The starting design was a 92-residue helical minibinder against a domain of a Planctomycetota protein annotated as containing a phage head-tail joining domain.

Target sequence: MTNLLKRGIEFLADKLKAYASQTVIYKRGADTVTICATFGKTNYQIEDDSGLKIGGEITDFLFSPSDLIIDGLLTLPKAGDQIQTDSAIYEAQFIGDGCWCYSDPYRKMIRLHTKEI

Starting binder: SDSEIINVLKKAGDDVIAVFGQNFNISISNRKEIFKAFEFLVKKLKKYASDDEKPFLSPLLSVLKKLIKSDDDEERKKLLNTLKSVIKKIKQ

A model of the two together, with the target as the first chain:
């Protein structure tokens, strides 16, 4: 049974996809898949191996986990993955412990951290 | 403390903010649908928020109402910066 929080997040995710997304090409090596993603820039701070805090601007891509099917297999983002938009190519960027996370506790949206290359 | 409502709203806010970050022109109509969707979520969750949580939600609703009404690009940019600030304060 879906609780109020889960239903609310699903509603917002559906609206982001319907009203604020565009078609992009997700690339893993030679493999590509077309997905529908929402994206924009985010600022955050990370700590490097020496304990020094580094701030940076990252482009986050938001899309449904169900859209990421490569070679017929549902998969998750990993290092080296790229996204091509109409204007640029972006590569997965590690932020702390990973280059991606679920954007919500209900796993309705993936957030992939990237930098333009 | 680990409020589920606050944590969910922070993450939802970050998603909405990311949408409007750069290189993206969303039509006025579509922009308003996104802000309406977020406002709807905040309104629903405010009904169940504790007295300690409610002070974080009222400023959020206020800025979203203004974003929904705004047709001016310069006003929208200022209001998006206000939204970012409100979301950042919630993390405290």
């Amino acid at each position: 049974m879906t609780n109020l929080l889960k239903r609310g997040i699903e509603f917002l995710a559906d609206k982001l996809k319907a009203y604020a997304s565009q078609t992009v090409i997700y690339k893993r090596g030679a493999d590509t898949v077309t997905i529908c993603a929402t994206f924009g820039k985010t600022n955050y701070q990370i700590e490097d191996d020496s304990g020094l805090k580094i701030g940076g601007e990252i482009t986050d891509f938001l899309f449904s986990p169900s859209d990421l099917i490569i070679d017929g297999l549902l998969t998750l983002p990993k290092a080296g993955d790229q996204i091509q938009t109409d204007s640029a190519i972006y590569e997965a960027q590690f932020i702390g412990d990973g280059c991606w996370c679920y954007s919500d506790p209900y796993r309705k949206m993936i957030r992939l951290h990237t930098k333009e290359i | 403390s680990d409020s589920e409502i606050i944590n969910v709203l922070k993450k939802a806010g970050d998603d909405v903010i990311a949408v409007f970050g750069q290189n993206f022109n969303i039509s006025i109509s579509n922009r308003k649908e996104i802000f309406k969707a977020f406002e709807f979520l905040v309104k629903k969750l405010k009904k169940y928020a504790s007295d300690d949580e409610k002070p974080f939600l009222s400023p959020l609703l206020s800025v979203l109402k203004k974003l929904i009404k705004s047709d001016d690009d310069e006003e929208r940019k200022k209001l998006l910066n206000t939204l970012k600030s409100v979301i950042k304060k919630i993390k405290q």

The binder's first two helices lay along the target's N-terminal helix. On helix 1, V8 and V16 met target L5, I9 and L12, while D15 reached across to a salt bridge with target R111. The following loop covered target A20. Helix 2 ran back from target Y19 to L4, presenting I34, A37, F38, F40, L41 and L45 to a largely hydrophobic surface. All structures and binding outcomes here were computed, not measured.

## Variant 1: positions 12 and 44

Binding was evaluated for A12→Q + K44→A, which was predicted to help. On helix 1, A12 had only grazed target I9 and L12, whereas the longer glutamine rested against L12 and hydrogen-bonded to the backbone of target S103. On helix 2, A44 settled against target L4, which the lysine had hardly reached. Binder F40 also gained L4, and binder E33 formed a salt bridge with target K15. Either substitution could have been responsible, and both entered the baseline.

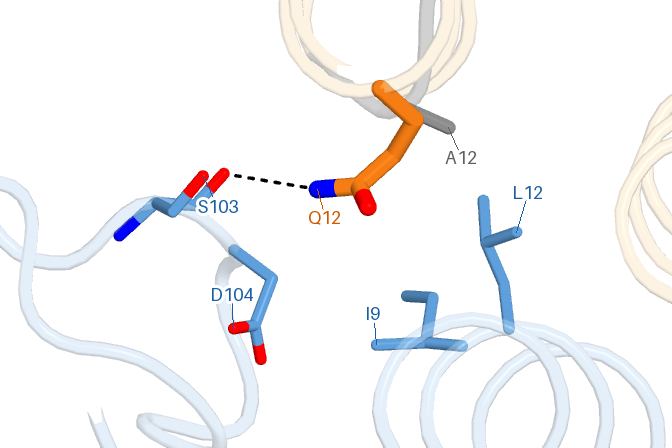
A12→Q near target I9, L12, S103 and D104, with the old side chain gray, the new one orange and target residues blue. In every panel, a dashed line is a polar contact in that particular model; the text counts only contacts that most of the models share.

## Variant 2: positions 4 and 15

With E4→R + D15→E in the binder, predicted affinity fell. E4 had leaned on target P105, but arginine found no lasting partner. E15 kept the aspartate's contacts with target L62 and R111 and added a hydrogen bond to S103, while binder K11 gained one to the backbone of target Y102. Losing P105 may have outweighed these additions, though the substitutions were never separated. Neither was kept.

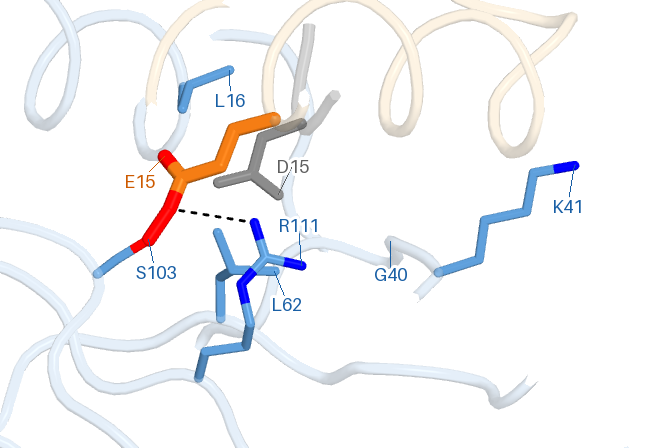
D15→E with target L16, G40, K41, L62, S103 and R111.

## Variant 3: positions 38, 41 and 45

F38→W + L41→I + L45→P seemed, in the prediction, to hurt binding badly. These helix 2 residues had covered target L12, G8 and I9, and L5, respectively. Afterwards the binder could not be placed reliably, so there were no new contacts to interpret. Proline disrupts helices and was an obvious suspect, but the bulkier tryptophan or β-branched isoleucine could also have spoiled the fit. The baseline stood.

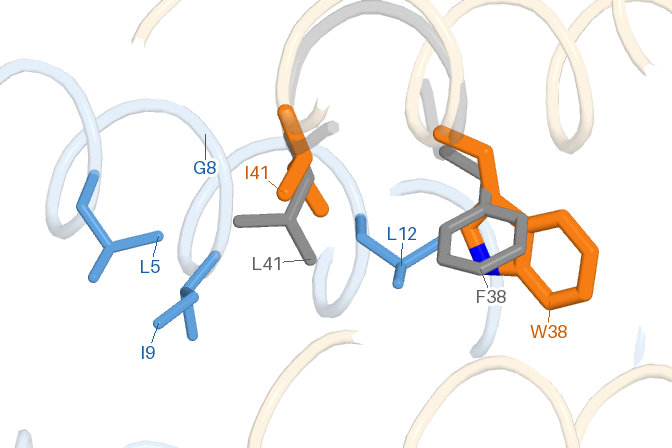
L41→I and F38→W with target L5, G8, I9 and L12.

## Variant 4: position 30

N30→R was predicted to stabilize the complex. Near the start of helix 2, both side chains lay against target Y19. Arginine can spread over an aromatic ring, but no new partner appeared, and the salt bridge from binder E33 to target K15 was lost. The contacts therefore left the gain unexplained. R30 was carried forward.

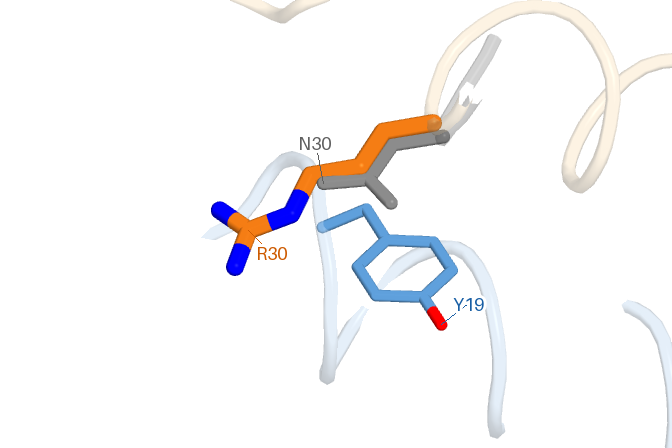
N30→R beside target Y19.

## Variant 5: positions 8, 18 and 23

The next evaluation covered V8→L + A18→N + N23→R, which improved predicted binding. On helix 1, L8 kept valine's contacts with target I9 and P105 and also reached L5. N18 stayed against target G40 and added a hydrogen bond to the backbone of F39. Loop position 23 engaged nothing in either form. Elsewhere, binder Q12 gained target I9, binder F40 gained target R7, and the E33 salt bridge returned.

Fuller hydrophobic packing and a polar link to the target's strand were plausible causes, though neither was tested alone. All three substitutions joined the baseline.

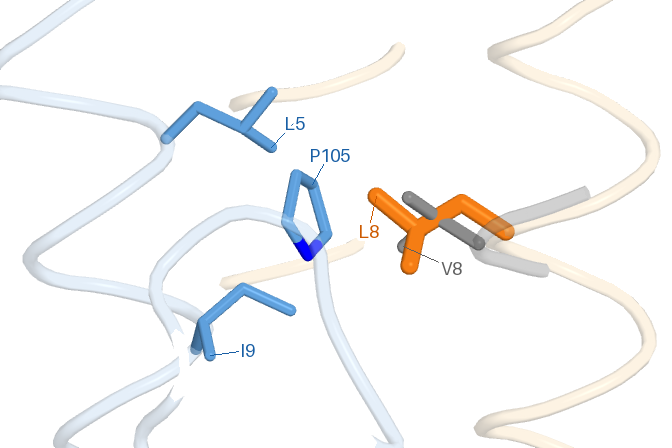
V8→L among target L5, I9 and P105.

## Variant 6: position 6

When I6→N went into helix 1, modelled affinity dropped. Neither residue made sustained contact with the target, although binder E33 lost its salt bridge to target K15. That bridge had also vanished in the improved variant 4, making it a weak explanation. Asparagine may instead have unsettled the binder's own helix or packing. I6 was retained.

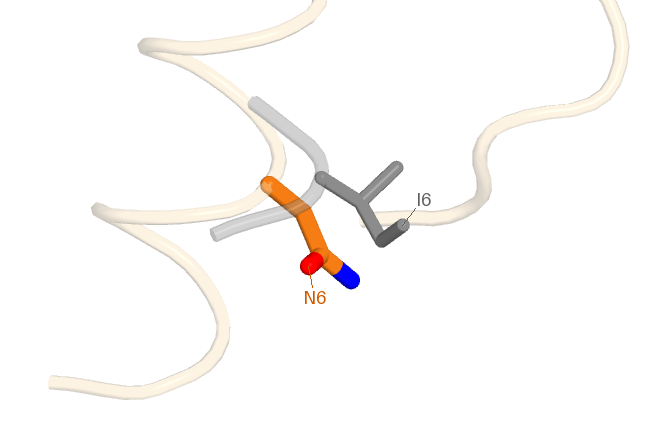
I6→N, with no target residue close enough to draw.

## Variant 7: positions 16 and 41

V16→L + L41→Q appeared to harm predicted binding. V16 had sat against target L12, while leucine only brushed L12 and L16. Q41 still touched target G8 and I9 and added L5, but it put a polar amide on a nonpolar patch.

Helix 1 contacts shifted too: binder I5 picked up target L5 as binder L8 lost it, and binder Q12 lost both target I9 and its hydrogen bond to S103. This suggested a disturbed fit, without showing which substitution caused it. Both were dropped.

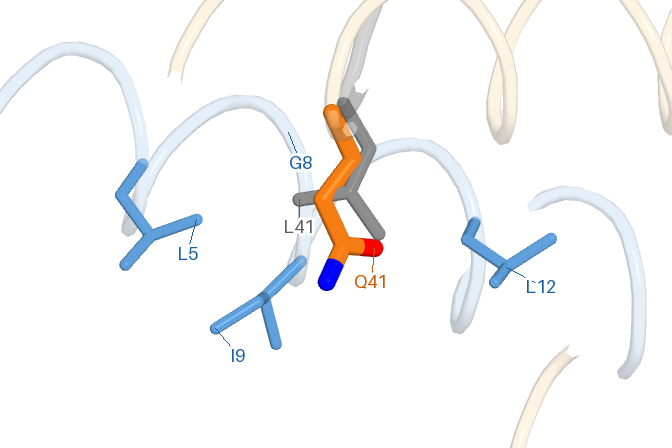
L41→Q with target L5, G8, I9 and L12.

## Variant 8: position 34

The computed outcome of I34→V was a strongly destabilized complex. From helix 2, isoleucine had nestled against target K15, L16 and Y19. Valine, one carbon shorter, only skimmed these and nearby L12 and A20. A new hydrogen bond from binder R30 to the backbone of target A18 did not compensate. As a lone substitution, this gave good evidence that the site needed isoleucine's reach. I34 stayed.

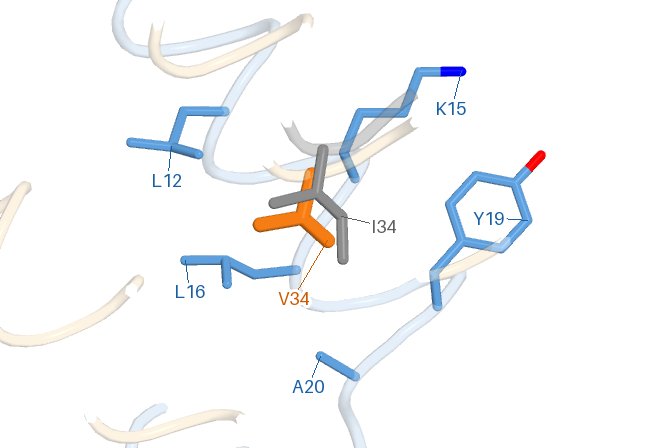
I34→V facing target L12, K15, L16, Y19 and A20.

## Variant 9: positions 11 and 34

Binding was assessed for K11→Q + I34→V and was predicted to be much weaker. Helix 1 position 11 traded target S103 for R111, and V34 again made only glancing contacts. Binder R30 gained hydrogen bonds to the backbone of target A18 and Y19, and binder Y48 gained one to target T2, while binder F40 lost target R7. Valine alone had done comparable damage, so Q11 could not be judged. The baseline was unchanged.

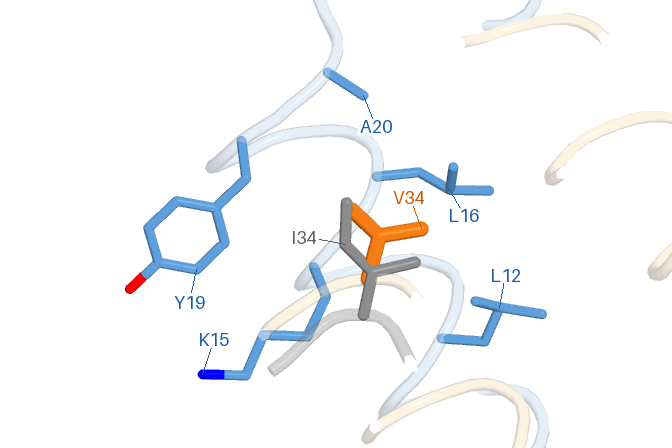
I34→V in variant 9, with target L12, K15, L16, Y19 and A20.

## Variant 10: positions 29 and 34

With S29→E + I34→V introduced, expected affinity declined. Position 29, at the start of helix 2, stayed clear of the target, and V34 again sat loosely against target K15, L16 and Y19. The loss was smaller than with valine alone, for reasons the contacts did not reveal. The pair was discarded.

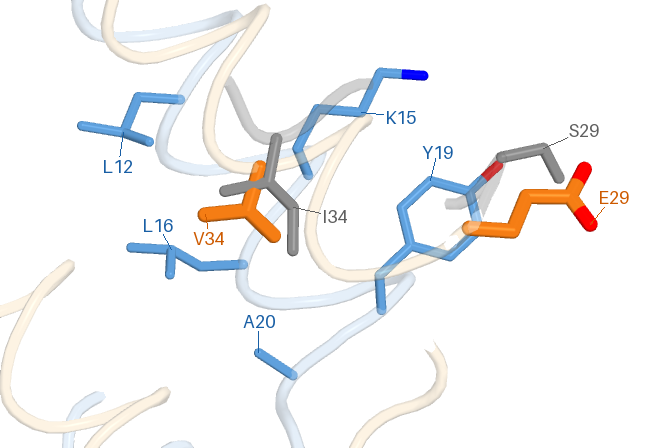
I34→V and S29→E with target L12, K15, L16, Y19 and A20.

## Variant 11: positions 16, 30 and 34

V16→I + R30→S + I34→V looked very damaging to computed binding. I16 preserved the contact with target L12, and S30 the one with target Y19. V34 once more fell short of its neighbours, and binder F40 lost target R7. The valine was probably enough to explain the result, which left the other two substitutions unresolved. None was adopted.

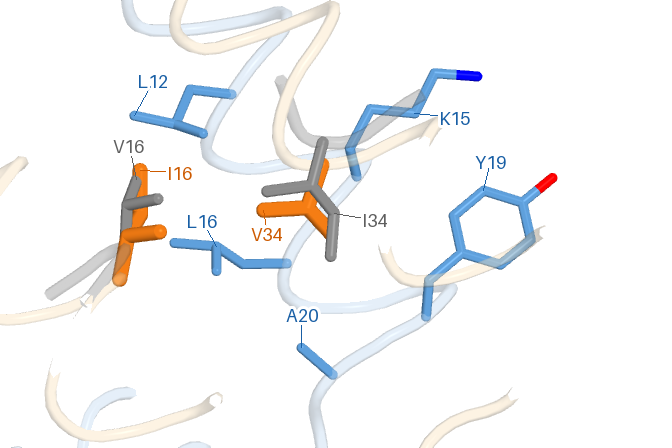
I34→V and V16→I with target L12, K15, L16, Y19 and A20.

## Variant 12: positions 29 and 65

S29→E + K65→D left the predicted complex about as stable as before. Neither position engaged the target before or after, which probably explained why even a charge reversal on helix 3 was tolerated. The result also pointed to V34 as the liability in variant 10. The baseline was kept.

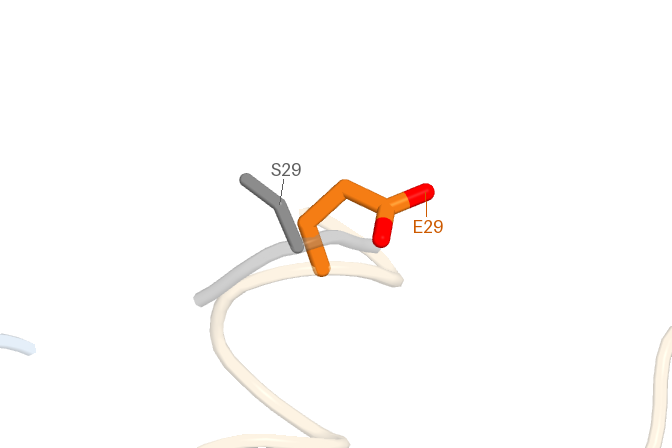
S29→E, with no target residue within drawing range.

## Variant 13: position 2

Evaluation of D2→Q showed neither a predicted gain nor a loss. This residue sat at the binder's N-terminal tip and had no regular target partner in either form, so removing its charge presumably cost nothing at the interface. D2 remained.

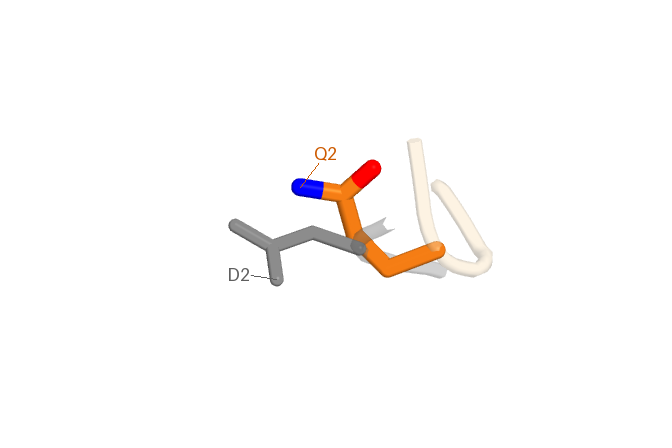
D2→Q, with no target residue near enough to show.

## Variant 14: position 30

When R30→N restored the starting residue, predicted affinity held. Asparagine touched target Y19 just as arginine had. This tempered variant 4: arginine's advantage either depended on the earlier background or was less robust than it first looked. R30 stayed in the baseline.

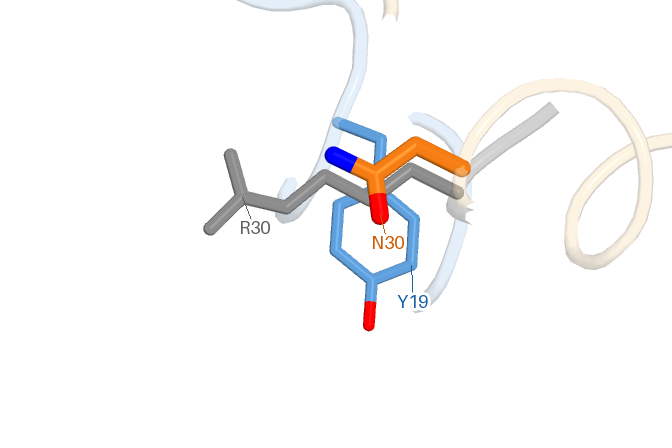
R30→N beside target Y19.

## Variant 15: positions 11, 26 and 33

K11→E + I26→E + E33→L seemed to hurt modelled binding severely. K11 had rested on target S103, whereas glutamate hardly reached S103 or R111, despite the latter's opposite charge. In the loop, E26 gave up isoleucine's hydrophobic contact with target A20. L33 kept target Y19 but could not form the salt bridge to K15, and binder L8 lost target L5. With so many losses together, no single cause could be assigned. All three were rejected.

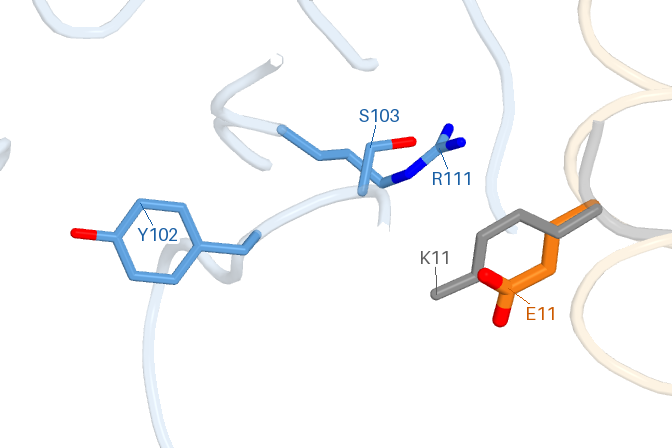
K11→E with target Y102, S103 and R111.

## Variant 16: position 11

The predicted outcome of K11→R was an essentially unchanged complex. Arginine kept the contact with target S103 and added one with R111, at the price of bringing two positive charges together. Extra packing and repulsion may have cancelled out. K11 was retained.

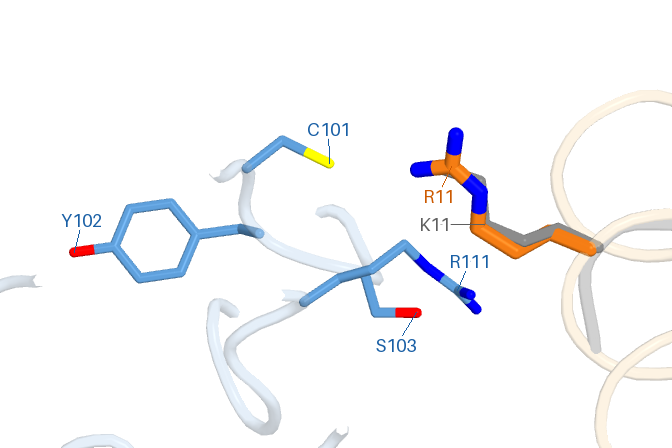
K11→R with target C101, Y102, S103 and R111.

## Variant 17: position 48

Binding was evaluated for Y48→H, which made no real predicted difference. At the end of helix 2, tyrosine had touched target M1, while histidine lay against T2 and hydrogen-bonded to it. One peripheral contact apparently served as well as the other, and Y48 stayed.

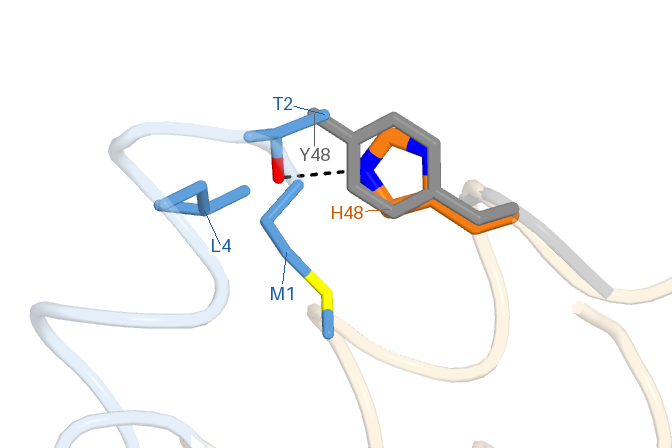
Y48→H with target M1, T2 and L4.

## The final design and the target's preferences

The best design overall was variant 5, carrying V8→L + A12→Q + A18→N + N23→R + N30→R + K44→A. Its interface was predicted with confidence, and its computed binding was far better than that of the starting design.

Final binder: SDSEIINLLKKQGDDVINVFGQRFNISISRRKEIFKAFEFLVKALKKYASDDEKPFLSPLLSVLKKLIKSDDDEERKKLLNTLKSVIKKIKQ

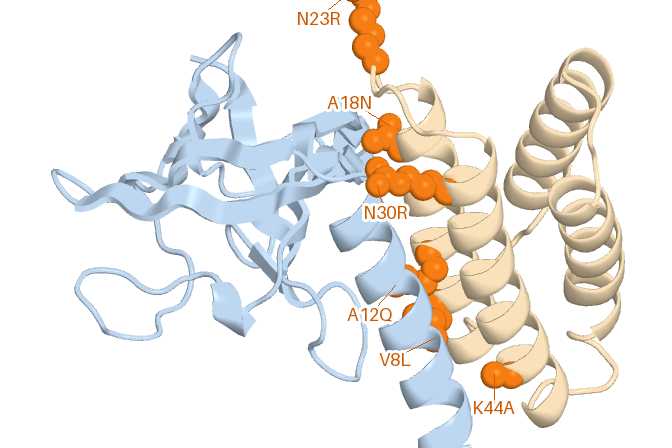
The final complex, with the target pale blue, the binder pale orange and side chains that differ from the start as orange spheres.

The predictions favored close hydrophobic coverage of the target's N-terminal helix. The clearest requirement was isoleucine rather than valine at binder position 34, against target K15, L16 and Y19. The best design extended that coverage with V16 and F38 on target L12, L41 on G8 and I9, L8 and L45 on L5, F40 and a small A44 on L4, and I26 on A20.

Around this core, the favored design used neutral amides at binder positions 12 and 18 to hydrogen-bond to the target backbone at S103 and F39, and acidic D15 and E33 opposite target R111 and K15. Support for these residues came from contacts and combined substitutions, so their individual worth remained uncertain. Binder positions 2, 29, 30, 48 and 65 tolerated some change.

Above all, the predictions argued against shortening binder I34, a loss that extra hydrogen bonds did not repair. They also disfavored asparagine at position 6, even though it lay outside the interface. More tentatively, they warned against proline within helix 2 and against polar or charged replacements for the binder's hydrophobic L41 and I26.